User: How does this starting nanobody sit on its target, PTS sugar transporter subunit IIA from a Chlamydiia bacterium?

Target: MATQGRIKKGLIERLKGHSKDFQLSKYLPVESIAFIDVKSSDEAIRSLVDRLYRNGIIHERALFTQSLQAREALGSTAIGDGIAIPHARIAAFDEFFVAVGIVHHDGLNWDDQHSGIHFIFLIGGPDNRPNEYLQIISHLTTAVKDEEKRAKLLSCQTPKDVHRYLLSVSKG

Nanobody: EVQLVESGGGLVQAGGSLGLSCSASGLSIILNTLGWYRQAPGKQREFVARIKILGSTDYADTVKGRFTISRDNAKNTVYLQMNSLKPEDTAVYYCSSKNLDADEYWGQGTLVTVSS

Predicted starting complex, target first:
Amino acid sequence: MATQGRIKKGLIERLKGHSKDFQLSKYLPVESIAFIDVKSSDEAIRSLVDRLYRNGIIHERALFTQSLQAREALGSTAIGDGIAIPHARIAAFDEFFVAVGIVHHDGLNWDDQHSGIHFIFLIGGPDNRPNEYLQIISHLTTAVKDEEKRAKLLSCQTPKDVHRYLLSVSKG
Amino acid sequence: EVQLVESGGGLVQAGGSLGLSCSASGLSIILNTLGWYRQAPGKQREFVARIKILGSTDYADTVKGRFTISRDNAKNTVYLQMNSLKPEDTAVYYCSSKNLDADEYWGQGTLVTVSS
Repeated sequence: MATQGRIKKGLIERLKGHSKDFQLSKYLPVESIAFIDVKSSDEAIRSLVDRLYRNGIIHERALFTQSLQAREALGSTAIGDGIAIPHARIAAFDEFFVAVGIVHHDGLNWDDQHSGIHFIFLIGGPDNRPNEYLQIISHLTTAVKDEEKRAKLLSCQTPKDVHRYLLSVSKG
Repeated sequence: EVQLVESGGGLVQAGGSLGLSCSASGLSIILNTLGWYRQAPGKQREFVARIKILGSTDYADTVKGRFTISRDNAKNTVYLQMNSLKPEDTAVYYCSSKNLDADEYWGQGTLVTVSS
């Protein structure tokens, strides 16, 4: 093999470059953040997928929705503290992306066993980069595990304020 | 290679207490839901306790108030504290880990025998 280990290492770092300096902003434009008024997890998922579609982030709306529904059927993606993380990985996607739904007041009844969901982090991307996927989810859950941080997010009046705050608290 | 290894099982008198632990290797438990299940001779495996990623817990009605599940993410370990043990708690106890893709991993089990 004529290719040197230096080139292979550099290529790996470029393919994973974002893992050295994680930046949530790479995956979450402000346009993917919405205050939503929905009555079910299916409506929440469809609303956020439609937003990703309308904003040109994905083109495979039906495929992604079906994949999210299939994953949810294996077991709820509600993880406690009013947070759900509907997610699916699909070979057709080239890059990871995040959409955020915020539900005010009493929150959303996600399923029979999980009520009071205020934060929905919808995540999609390719199925061949598991480390990047786990980094995204780890940083998002760290950003919202603290009750004070969750209260601050709920006090935000605009998607731009939510975006700014999420980026500041997701650094790690 | 993913491994879950239970420890802490043994013989204990009714009314006594026992602590189980389950150490994980080959995976990080941080983004996993962790659980304890048990299987008595001749019976199907049954749910005992679950702890989710952010720390919320669920218990089977038969153990609620007597058993406590906890996790130590830094040690990559999940625990089951069992108090007020009864002979019907006699079983092989298995820990489990379920990742974000709903893949499940199981330990080999540790025997708990509660004598009257």

Advisor: All structures and binding changes here are predictions, not measurements. Numbering runs sequentially along each chain.

In CDR1, L31 rests on the target's helical residues L134, I137 and S138. In CDR2, K52 hydrogen-bonds to target H114, I53 meets loop residue I79, and L54 meets I79 and D81. In CDR3, L100 lies against target I137 while its backbone bonds to R71 and H87, D101 forms a salt bridge with R89, and A102 touches L74. Each mutant is compared with the parent, the best design so far.

User: What do K52N and D101E do?

Advisor: The pair is predicted to be strongly advantageous and becomes the parent. N52 trades target H114 for hydrogen bonds to D81 and the I79 backbone. The longer E101 keeps the R89 salt bridge and also reaches target H87 and Y133. The pose shifts: binder S56 bonds to D81, I53 and L54 meet T141, and L54 leaves I79. Either change could be responsible.

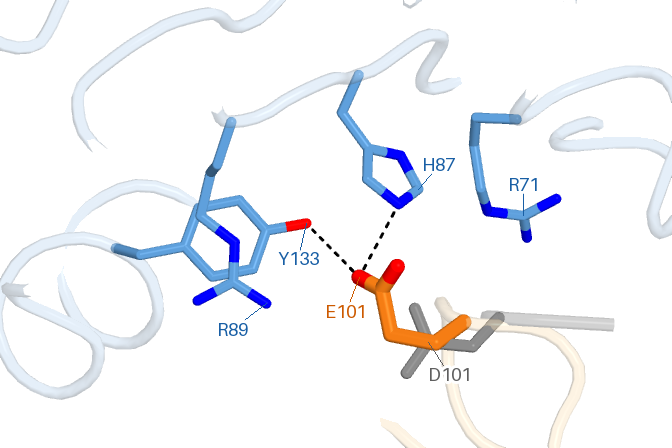
D101E near target R71, H87, R89 and Y133, with the old side chain gray, the new one orange and target residues blue. Here and below, any dashes link polar atoms that lie close in one sampled model; the text counts only contacts that most of the models share.

User: And L27M with S28V?

Advisor: They are predicted to be tolerated, with no real gain, so the parent stays. Neither CDR1 position had a lasting contact. V28 now meets target K8 and I12, and M27 grazes K8, apparently to little effect.

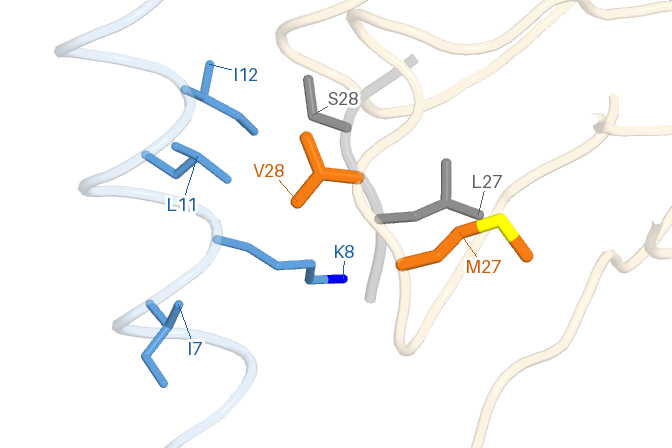
S28V and L27M near target I7, K8, L11 and I12.

User: What about L54N and S56G?

Advisor: This mutant ranks far lower and has no reliable pose. In the parent, L54 lies against target D81 and T141, and S56 bonds to D81. Losing a hydrophobic side chain and a hydroxyl together may undermine CDR2's hold.

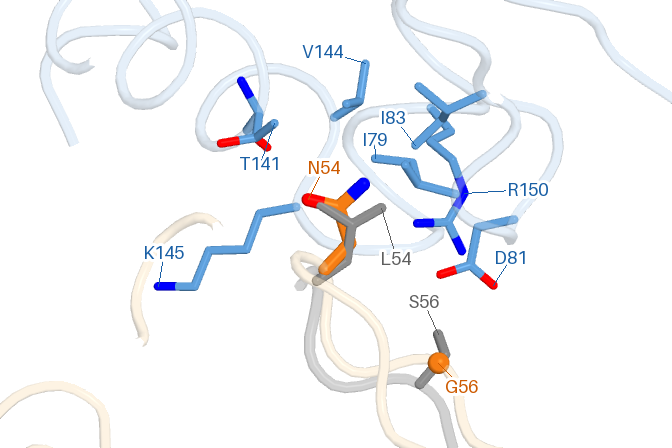
L54N and S56G near target I79, D81, T141 and V144.

User: How do G26V and L100W fare?

Advisor: They are predicted to be damaging. Position 26 stays off the target. W100 keeps leucine's contacts, adds packing on target I85, H87 and Y133, and hydrogen-bonds to the latter two. L54 regains I79, but E101 loses its H87 bond. The large ring may compete with that glutamate, though G26V could also cost something.

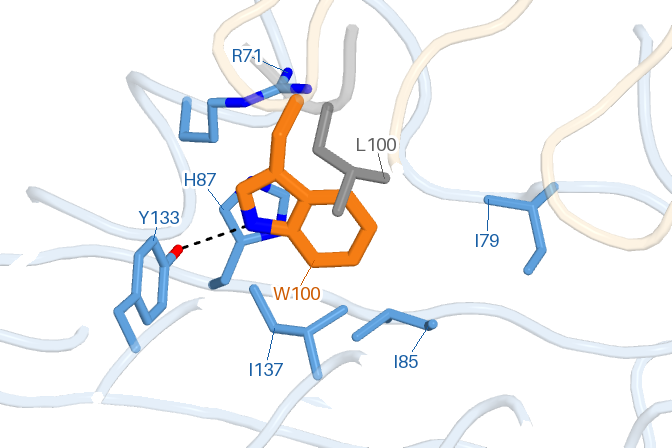
L100W near target R71, I85, H87, Y133 and I137.

User: And G26V with I53F?

Advisor: The mutant ranks lower. V26 again makes no stable contact. F53 touches target I79 and T141 as isoleucine did, but neighboring L54 moves from D81 and T141 to V144. The ring may displace it, although this mutant and the previous one could share a penalty from G26V.

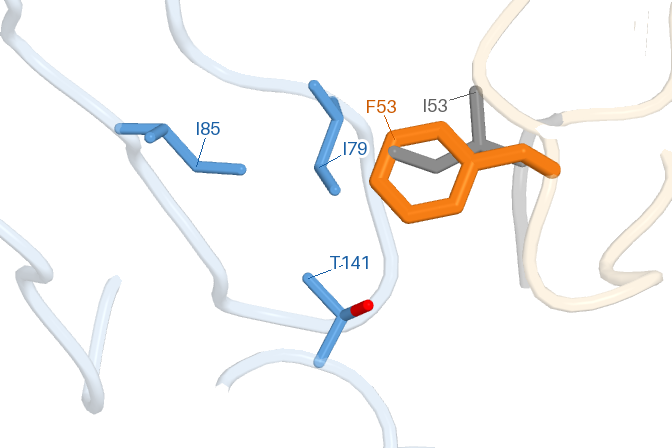
I53F near target I79, I85 and T141.

User: What happens with E101L and D103G?

Advisor: The prediction is that they are damaging. L101 lies against target H87, Y133 and I137, but cannot keep glutamate's hydrogen bonds or R89 salt bridge. Position 103 has no lasting contact either way. As the pose shifts, binder K98 reaches G75 and S76, while A102 leaves L74 and I53 leaves T141. The new packing seems a poor substitute for the polar network.

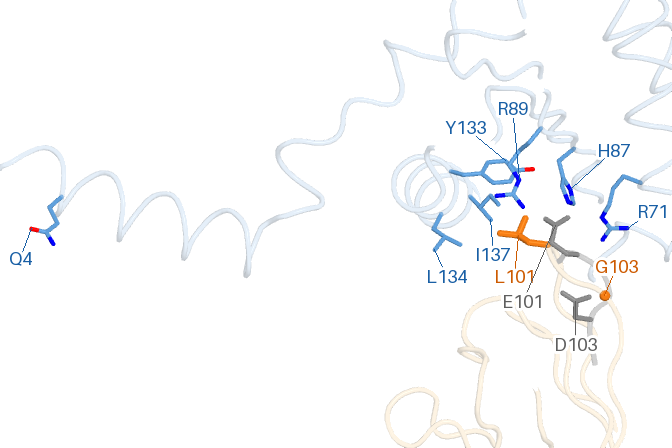
E101L and D103G near target H87, R89, Y133 and I137.

User: What about S56I and N99L?

Advisor: They rank much lower, with no trustworthy pose. Isoleucine lacks the hydroxyl that S56 offers target D81, a plausible cause. N99 had no stable target contact, but replacing it might disturb CDR3.

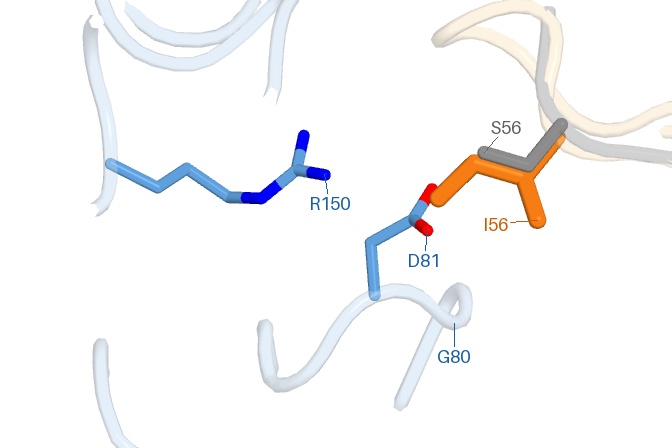
S56I, laid onto the parent's pose, near target G80, D81 and R150.

User: And L54T with D103L?

Advisor: These are predicted to be severely damaging. T54 hydrogen-bonds to target D81 but gives up leucine's packing there and on T141. L103 stays off the target, L31 picks up S138, and E101 loses its H87 bond. Position 54 may need hydrophobic bulk, though D103L is not cleared.

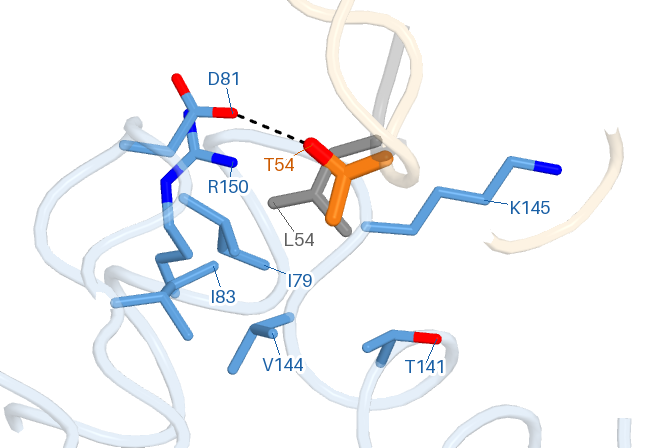
L54T near target D81, I83, T141 and V144.

User: How does S28T with S56F rank?

Advisor: Far lower, and its placement is uncertain. S28 had no lasting contact, whereas phenylalanine at 56 removes the bond to target D81. Glycine, isoleucine and phenylalanine there all accompany large drops, which points to the serine, though each comes with another change.

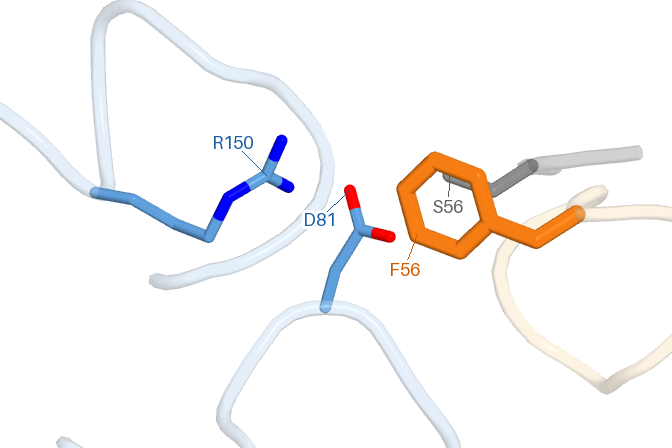
S56F near target D81 and R150.

User: What do S28N and L31I do?

Advisor: They are predicted to be tolerated, ranking level with the parent, which is kept. I31 covers target L134 and I137 just as leucine did. Previously uninvolved, position 28 now brushes L134 and I30 rests against it. Similar hydrophobic chemistry seems to give a similar result.

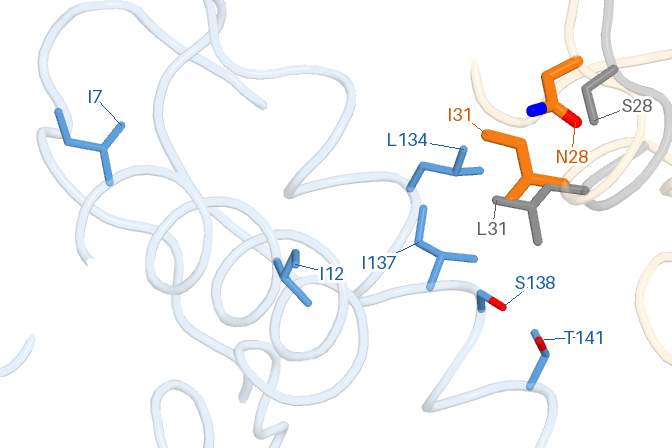
L31I and S28N near target L134, I137 and S138.

User: And N52L with I53P?

Advisor: Heavy damage is predicted. L52 touches target I79 and G80 but loses asparagine's hydrogen bonds. P53 keeps I79 and loses T141. Binder R50 gains a bond to Q113 and L54 one to the I79 backbone, yet L54 leaves T141 and E101 loses its H87 bond. Lost polar anchoring or proline's rigidity could explain the drop.

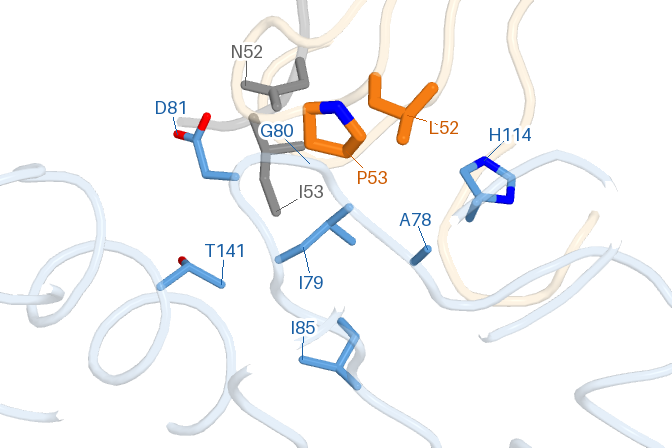
N52L and I53P near target I79, G80, D81 and T141.

User: What about G26F and L54Y?

Advisor: The mutant ranks far lower, without a dependable pose. G26 had no stable contact. Tyrosine may fit poorly where leucine lay against target D81 and T141, although losing the flexible glycine could also matter.

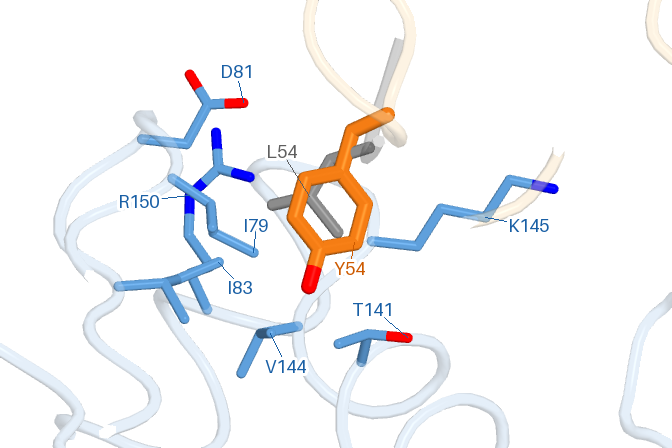
L54Y near target D81, I83, T141 and V144.

User: How do I30T and L31F fare?

Advisor: They are predicted to be advantageous, and this mutant becomes the parent. F31 keeps target L134 and I137 and extends to S138, so the broader ring plausibly covers the helix better. Position 30 has no lasting contact before or after, but a contribution from it cannot be excluded.

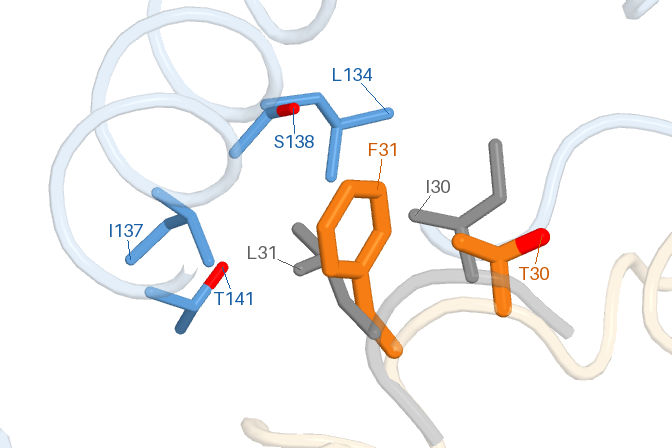
L31F and I30T near target L134, I137, S138 and T141.

User: And F31L with A102G?

Advisor: That pair ranks much lower. L31 retains target L134 and I137 but loses S138. Without alanine's methyl group, G102 loses L74 and only skims R71. Both losses may count, as may a floppier CDR3.

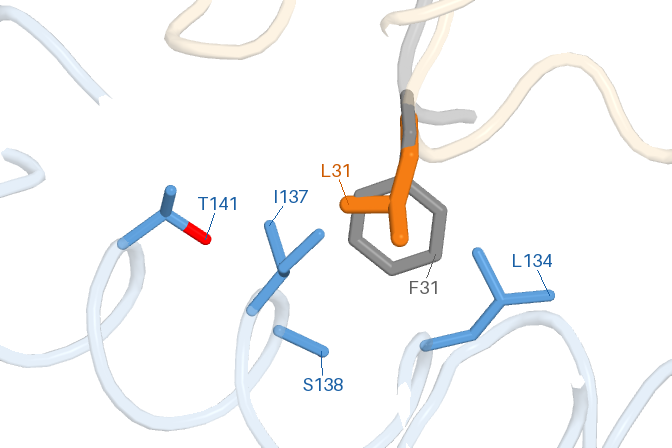
F31L near target L134, I137, S138 and T141.

User: What about N32H and K98R?

Advisor: They are predicted to be tolerated, with no clear gain, so the parent stands. Neither position had a lasting contact. H32 still has none, and R98 keeps the positive charge while just reaching target G75.

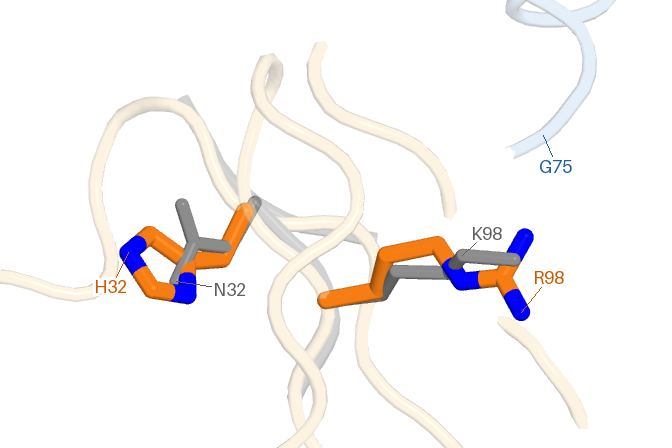
K98R and N32H, with target G75.

User: Which design is best overall?

Advisor: The one carrying I30T, L31F, K52N and D101E. It ranks far higher than the start, with moderate confidence in its predicted interface.

Final design: EVQLVESGGGLVQAGGSLGLSCSASGLSITFNTLGWYRQAPGKQREFVARINILGSTDYADTVKGRFTISRDNAKNTVYLQMNSLKPEDTAVYYCSSKNLEADEYWGQGTLVTVSS

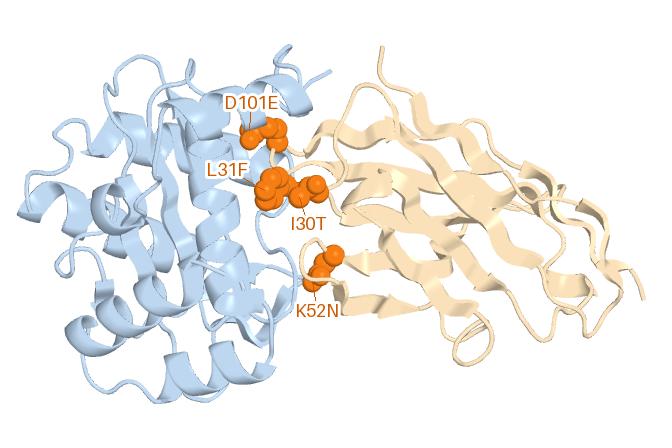
The final complex, with the target pale blue, the binder pale orange and side chains that differ from the start as orange spheres.

User: So what does this target want from a binder?

Advisor: The predictions favor hydrophobic packing beside specific polar contacts, though paired changes leave individual roles inferred. In CDR1, they favor an aromatic residue at 31 over the target's L134, I137 and S138. In CDR2, they favor small hydrogen-bonding side chains, N52 and S56, at target D81, with aliphatic I53 on I79 and L54 on T141. In CDR3, they favor L100 on target I137, a glutamate at 101 reaching H87, R89 and Y133, and A102 against L74.

They disfavor nonpolar replacements at binder positions 52, 56 and 101, polar ones at 54, proline at 53, glycine at 102, and large rings at 53, 54 or 100. Extra contacts at the edge, from 27, 28 or 98, bring no clear predicted benefit.